# Shaping a nanobody interface on a Paenibacillus cupin

A loop glutamate, with an acidic side chain suited to accepting hydrogen bonds, marked the binding site on the cupin type-2 domain-containing protein from Paenibacillus. The rest of the site combined strands and loops, mixing small hydrophobic side chains with histidines and other polar groups. The binder was a nanobody (VHH) that met this surface with its three variable loops, CDR1, CDR2 and CDR3.

Target sequence: MKIYRLKPEDRRSITAYGSEGAEITPILRSTTACHVAQLKLSAGGSVGLHPAVGEQVFLVLEGEGWVEGETDERVVVRSGEAAYWTNGENHQSGSDKGLTALLIEGEELIIRLSLEWSDS

Starting nanobody: EVQLVESGGGLVQPGGSLRLSCAASGFTFSDYFMSWVRQAPGKGLEWIGRIGTGGSTDYNPSLKSLVTISRDNSKNTLYLQMNSLRAEDTATYYCARYAGFIGPELDIWGQGTTVTVSS

This is the structural model for those sequences.
Amino acid sequence: MKIYRLKPEDRRSITAYGSEGAEITPILRSTTACHVAQLKLSAGGSVGLHPAVGEQVFLVLEGEGWVEGETDERVVVRSGEAAYWTNGENHQSGSDKGLTALLIEGEELIIRLSLEWSDS
Amino acid sequence: EVQLVESGGGLVQPGGSLRLSCAASGFTFSDYFMSWVRQAPGKGLEWIGRIGTGGSTDYNPSLKSLVTISRDNSKNTLYLQMNSLRAEDTATYYCARYAGFIGPELDIWGQGTTVTVSS
């Protein structure tokens, strides 16, 4: 499992077309088709332990929760932080107070965010 | 209508080889991870393996040396190559589609094709 974070230094200003006060942060690129969905966890909610089918990204949009990968080390994740799981990795997630996350599932995901933590 | 249709089953001699096909329709085949699963008579389902959208494969460790999964996205077709077939490989063979997002759930199944390995 790896944890990534949206950082201010990764932001790029948009000045074309008369744009003002606009910044973009690239998150990832896929070289193949991928699926994208929103996950909502209610307070005390969880997604139980299961193996990944393909590579998976769990990007917290709102709230706070925890993620675990193959090593079973529980890592806290907050808004702007993302967990990455490799194909076949056993993983689970949860939240005491609830969260909303963006899920991205695919193959050959190229993460563009800054690496914050890794279990390897 | 979303459909998966297997073909290529039949009678084969021990030590023989067989290639199964699965024709997909009603959805964008190239967007999905796909699987092969088999069921021997009177037995439970046995997972054979899967193939990703980019062509990467994962196999049941007990079958890894006997099978090869491939796909042709231009033909919307999934393949299972089986070699050195034995009587215990007699089963109905299913192709299936991964639902995505949450684990190894298979949401669409074919009708199956029967392989009989006998002298």

All structures and binding effects described here were computed, and none was measured. Residues are numbered sequentially along each chain, without an antibody numbering scheme. Each variant added one mutation to the reference, meaning the best design so far, which at first was the starting nanobody.

## 1. Y32L

In the binder's CDR1, Y32 rested against target H35. With leucine in its place, the variant ranked lower, and no bound arrangement could be modelled with confidence. A flat aromatic ring may suit the histidine better than a branched side chain does, although there was no reliable structure to check this against.

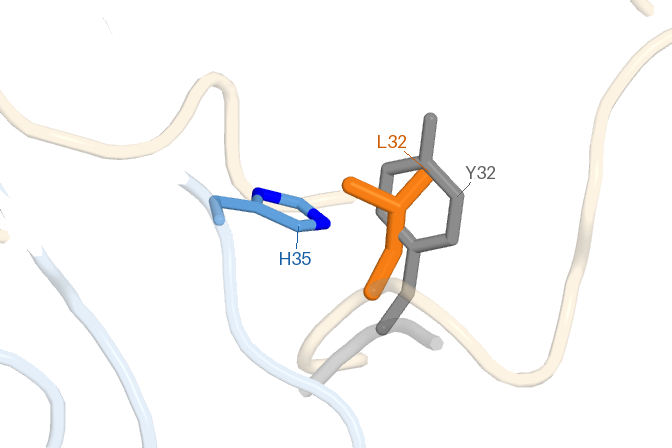
Y32L beside target H35, with the old side chain in gray, the new one in orange and the target in blue. Here and below, any dashes link polar atoms that lie close in one sampled model; some don't hold up in repeat predictions, and the text doesn't count them.

## 2. D58L

Leucine replaced D58, a CDR2 residue that formed a hydrogen bond with target N87. Predicted affinity was lower, and the position of the nanobody on the target became uncertain. A leucine side chain cannot hydrogen-bond, so the loss of a polar partner for the asparagine was a plausible cause.

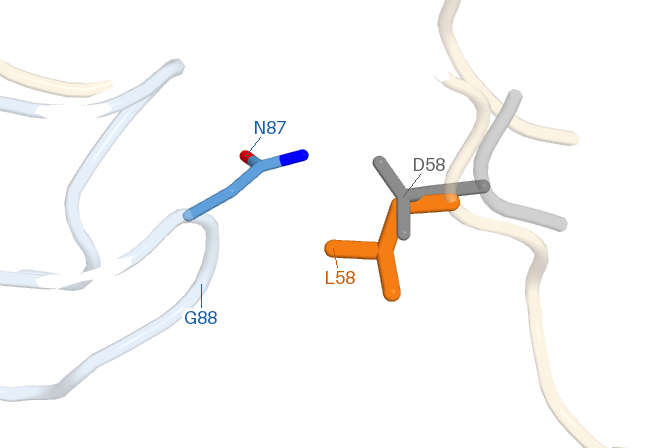
D58L with target residues N87 and G88.

## 3. G100P

G100 in CDR3, which only grazed target E105, was changed to proline. The result was a large predicted gain, and this variant became the reference. The proline ring lay against target H35, supplying a surface that glycine lacked. Proline also restricts the backbone, so it may have reduced the cost of ordering CDR3 on binding.

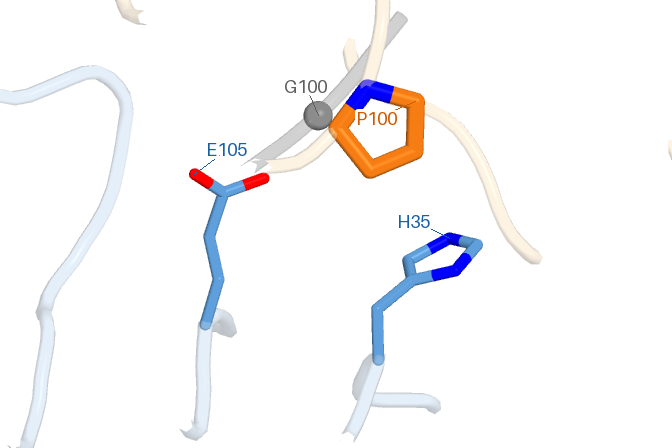
G100P with target residues H35 and E105.

## 4. T53N

In the new reference, T53 of CDR2 made a hydrogen bond to target T32 and a backbone hydrogen bond to target E107. Asparagine here left the ranking about the same and was not kept. N53 preserved the bond to E107 and bonded to the backbone of target A33 in place of T32, while binder F33 gained contact with E107. One small polar residue seemed to stand in for another.

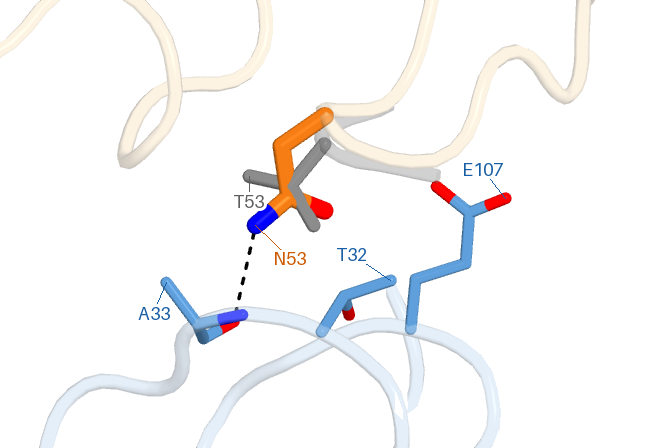
T53N among target residues T32, A33 and E107.

## 5. I102L

I102 of CDR3, which had no persistent contact with the target, was exchanged for its isomer leucine. The variant was expected to be a stronger binder and became the reference, now carrying G100P and I102L. L102 merely brushed target H50, and binder P104 lost a contact with target V53, so the contacts did not explain the gain. Moving the side-chain branch away from the backbone may have eased the loop's conformation.

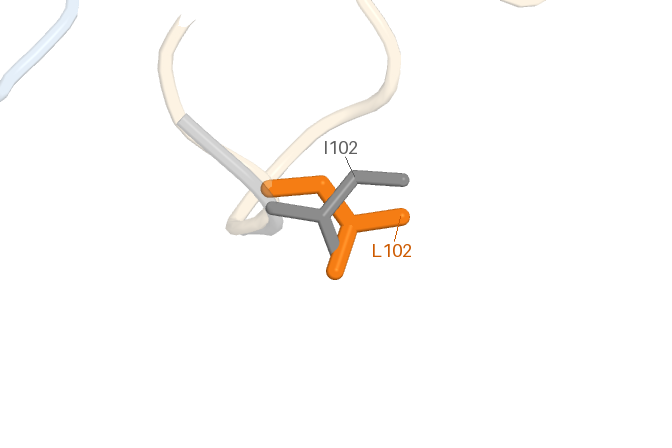
I102L, with no target residue near enough to be drawn.

## 6. G55E

Glutamate was introduced at G55, a CDR2 position in marginal contact with target E107. Predicted affinity was essentially unchanged, and the reference stayed as it was. E55 remained just as peripheral, which may explain why an added negative charge near the target glutamate carried no evident penalty.

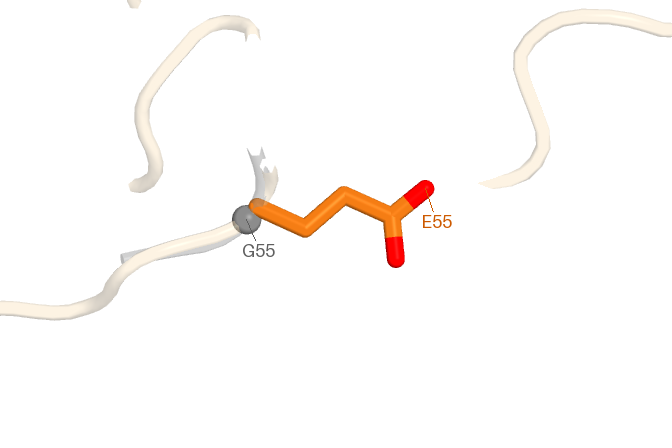
G55E, with no target residue within drawing range.

## 7. P100L

The CDR3 proline that leaned on target H35 was replaced with leucine. This variant ranked far lower. L100 still touched H35, as binder D31 now did, but binder Y32 lost its contact with that histidine. Binder F33 also parted from target G106, and binder T53 lost its hydrogen bond to target T32. These scattered changes suggested that proline helped to seat all three loops in a way that hydrophobic contact alone could not.

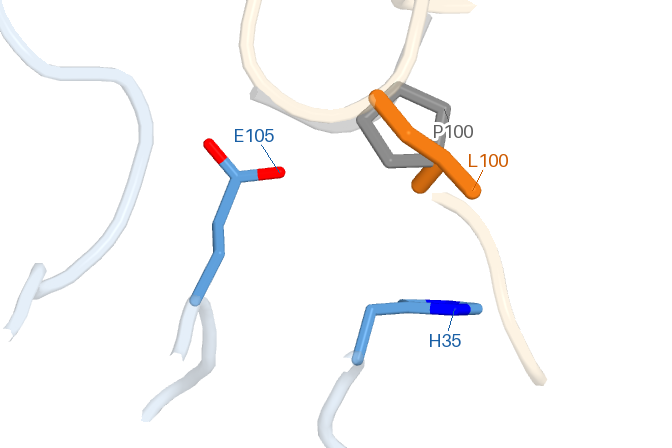
P100L with target residues H35 and E105.

## 8. G54F

The binder's G54, in CDR2, made a backbone hydrogen bond to target E107. Substituting phenylalanine brought a predicted loss. The ring reached target T32, E107 and E108, but the backbone bond disappeared. So did the hydrogen bonds from binder R50 to target N87 and from binder T53 to target T32, along with the contact between binder F33 and target G106. Although F33 gained contact with E107, the added packing apparently did not repay the disturbed polar network.

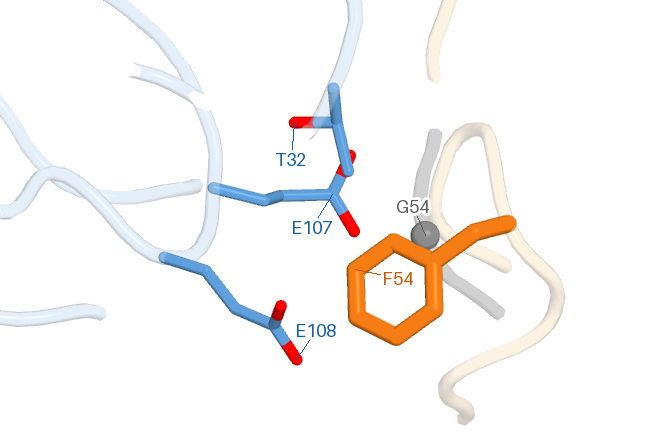
G54F with target residues T32, E107 and E108.

## 9. R50Y

R50 of CDR2 lay along target V53 and hydrogen-bonded to target N87. The tyrosine variant was expected to be a weaker binder. Y50 still bonded to N87, but the V53 contact was gone, and binder D58 lost its own bond to N87. Arginine's flexible stem and charged tip probably served two purposes, covering the valine while helping to position the nearby aspartate.

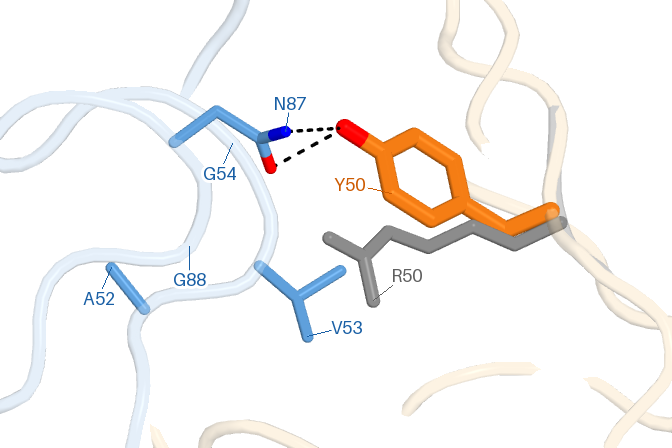
R50Y with target residues A52, V53, G54, N87 and G88.

## 10. Y98P

Proline took the place of Y98, a CDR3 residue that sat against target V53. Predicted affinity fell. P98 made no lasting contact with the target, and the hydrogen bond from binder R50 to target N87 was lost. Proline was probably too short to reach the valine, and the backbone restraint that seemed useful at position 100 may have been unsuitable here.

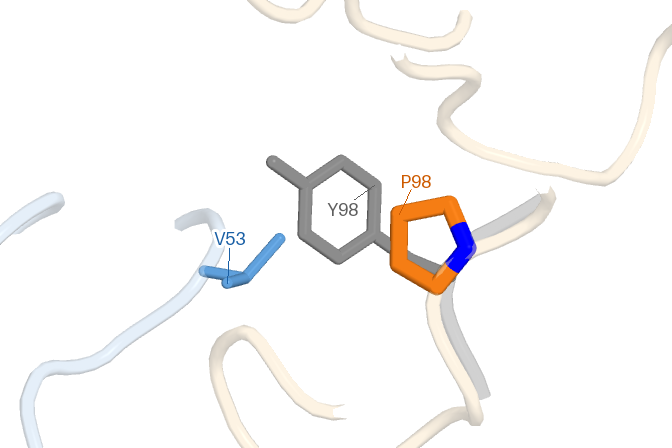
Y98P beside target V53.

## 11. F101R

F101 of CDR3 nestled among the target's strand residues H35, V36, A37, L103, I104 and E105, and made a backbone hydrogen bond to E105. Changing it to arginine caused a large predicted loss and left no dependable model of the complex. A charged group was probably poorly accommodated on this largely hydrophobic patch, even with a glutamate nearby.

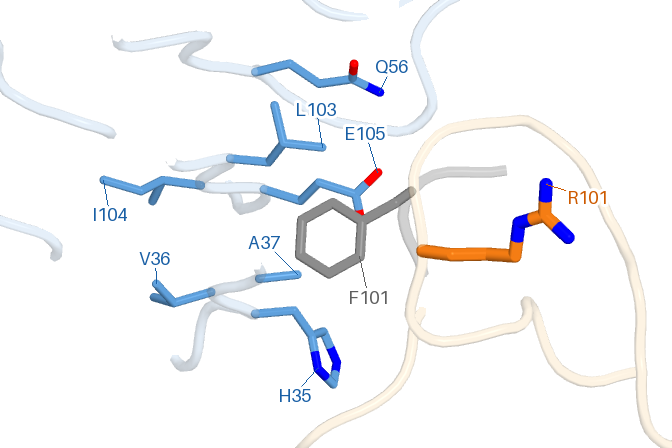
F101R with target residues H35, V36, A37, Q56, L103, I104 and E105.

## 12. Y98W

The CDR3 tyrosine next to target V53 was enlarged to tryptophan. The variant ranked far below the reference, and the nanobody could not be placed reliably on the target. Aromatic character alone was evidently insufficient, perhaps because the fused rings were too wide for the space that tyrosine occupied.

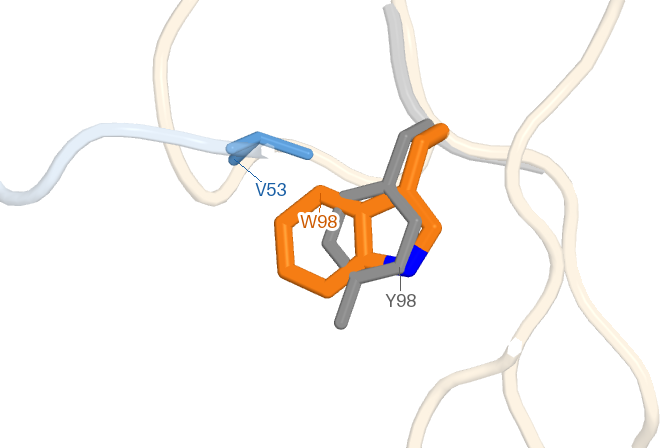
Y98W beside target V53.

## 13. T53R

Arginine replaced T53, the CDR2 residue hydrogen-bonded to target T32 and E107. Predicted affinity was far lower. R53 kept the backbone bond to E107, bonded to the backbone of target A33 in place of T32, and pressed against A33. Binder F33 shifted from target G106 to E107. Asparagine had made the same exchange of hydrogen bonds without penalty, so arginine's bulk or charge was the likelier cause.

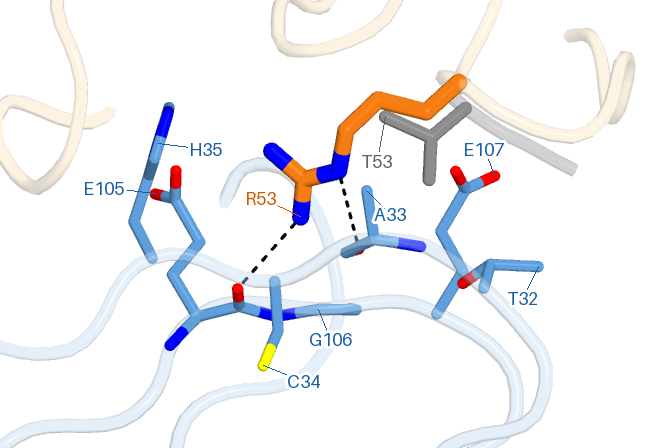
T53R with target residues T32 to H35 and E105 to E107.

## 14. Y98F

Phenylalanine at position 98 removed only the hydroxyl from the CDR3 tyrosine that contacted target V53. This was a predicted loss. The ring still met V53, and no other contact changed, so the contacts offered no explanation. The hydroxyl may have supported the loop or interacted with water. Tyrosine outranked all three replacements tried here.

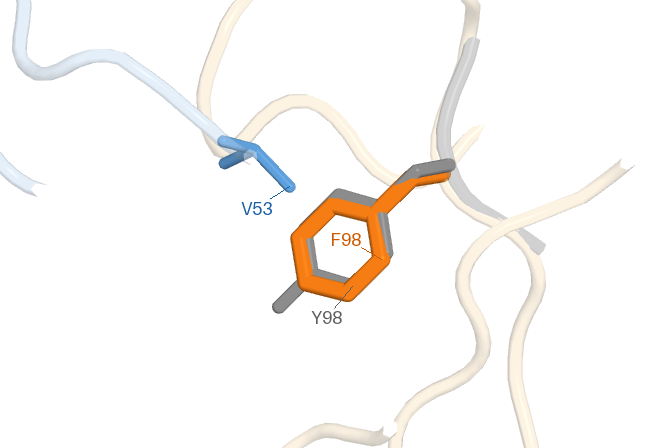
Y98F beside target V53.

## 15. G52N

G52 in CDR2, which just skimmed target E107, was mutated to asparagine. The variant was expected to be a much weaker binder. N52 both touched and hydrogen-bonded to E107, but its neighbour T53 lost its bonds to target T32 and E107, and binder F33 lost contact with target G106. Glycine probably allowed a close approach that the new side chain obstructed, so one new hydrogen bond came at the expense of established ones.

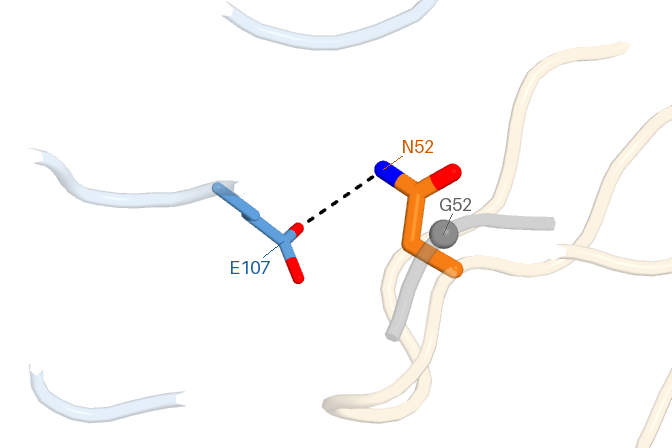
G52N beside target E107.

## 16. D31T

D31 of CDR1 touched target A33 and made a backbone hydrogen bond to target H35. The threonine variant ranked about level with the reference and was not carried forward. T31 reproduced both interactions, suggesting that neither depended on aspartate's charge.

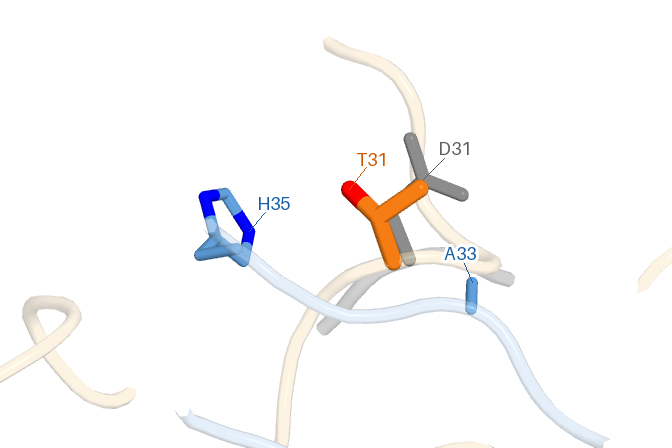
D31T with target residues A33 and H35.

## 17. F101N

Asparagine was substituted for F101, the CDR3 residue spanning target H35 to A37 and L103 to E105. The variant ranked lower. N101 retained contact with H35 and A37 and the backbone bond to E105, but gave up the rest of the packing. Binder P104 gained contacts with target H50 and V53. The small neutral side chain probably left the patch underfilled, yet disturbed it less than arginine had.

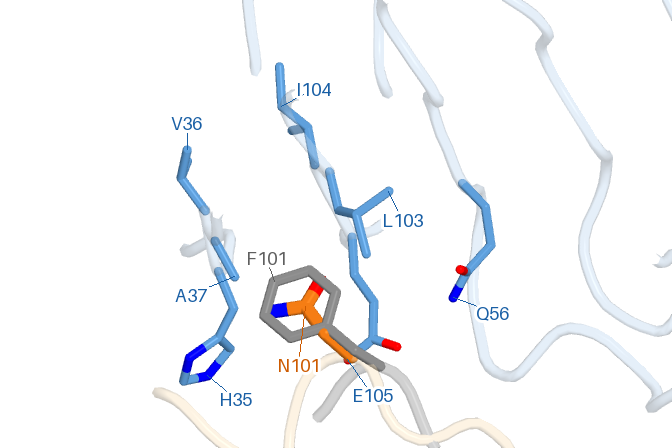
F101N with target residues H35, V36, A37, Q56, L103, I104 and E105.

## 18. P100Y

P100, the CDR3 partner of target H35, was changed to tyrosine. Predicted affinity was lower, though the drop was smaller than with leucine. Y100 maintained the histidine contact, and binder F33 added one with target E107. Since proline, leucine and tyrosine all reached H35, proline's advantage more likely lay in its shape and backbone restraint.

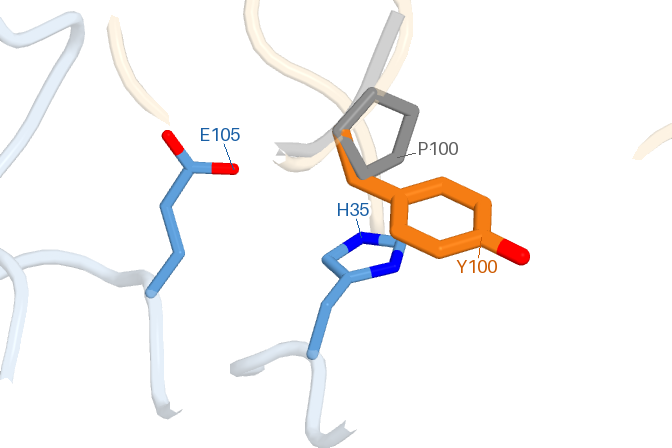
P100Y with target residues H35 and E105.

## 19. S56L

Leucine replaced S56, a CDR2 residue that hydrogen-bonded to target E107. The variant ranked higher and became the reference. L56 lay against E107 and made a backbone hydrogen bond to it. Binder G55 gained a backbone bond to the same glutamate, and binder F33 came into contact with it. Leucine may have covered the glutamate's nonpolar stem while the loop backbone satisfied its polar groups.

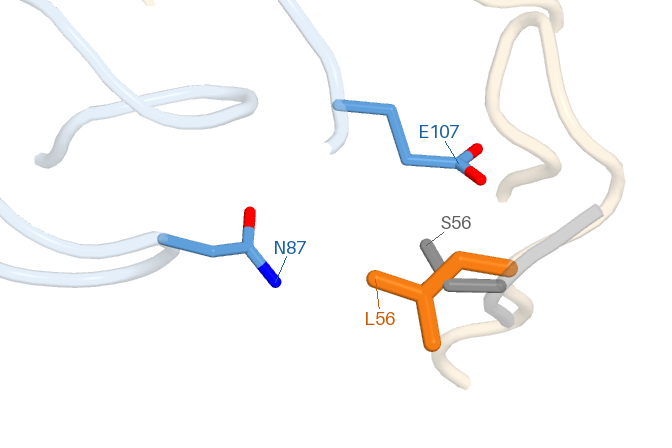
S56L with target residues N87 and E107.

## The final design

The best design overall combined S56L, G100P and I102L. It ranked far higher than the starting nanobody, and its interface was predicted with confidence.

Final nanobody: EVQLVESGGGLVQPGGSLRLSCAASGFTFSDYFMSWVRQAPGKGLEWIGRIGTGGLTDYNPSLKSLVTISRDNSKNTLYLQMNSLRAEDTATYYCARYAPFLGPELDIWGQGTTVTVSS

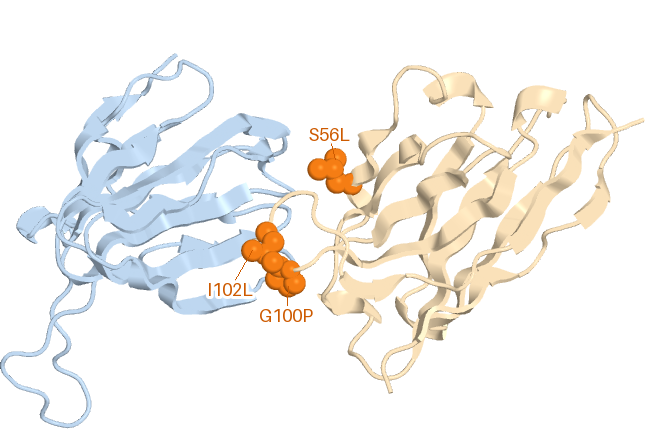
The final complex, with the target in pale blue, the binder in pale orange and the side chains that differ from the start as orange spheres.

## What this target wants from a binder

On the target's strands, the predictions favored rings. Binder F101 covered the hydrophobic patch around target V36, A37 and L103, while binder Y32 and P100 met target H35. Elsewhere in CDR3, they favored tyrosine specifically at position 98, against target V53, and leucine over isoleucine at 102, for reasons the contacts left unclear.

Around target E107, the predictions favored a close-fitting CDR2 rich in backbone hydrogen bonds, with glycines at binder positions 52 and 54, a small polar residue at 53 and leucine at 56. Target N87 was best served by the binder's polar pair R50 and D58. Binder F33 bridged the regions around target V53 and E107, but was never varied. Binder positions 31 and 55 each tolerated the one substitution tried.

The predictions disfavored added bulk at binder positions 52 and 54, arginine at 53, polar or charged replacements at 101, and loss of the proline at 100. They also argued against leucine at 32 or 58 and tyrosine at 50. Across the series, they tended to reward new contacts when the surrounding hydrogen bonds and packing survived.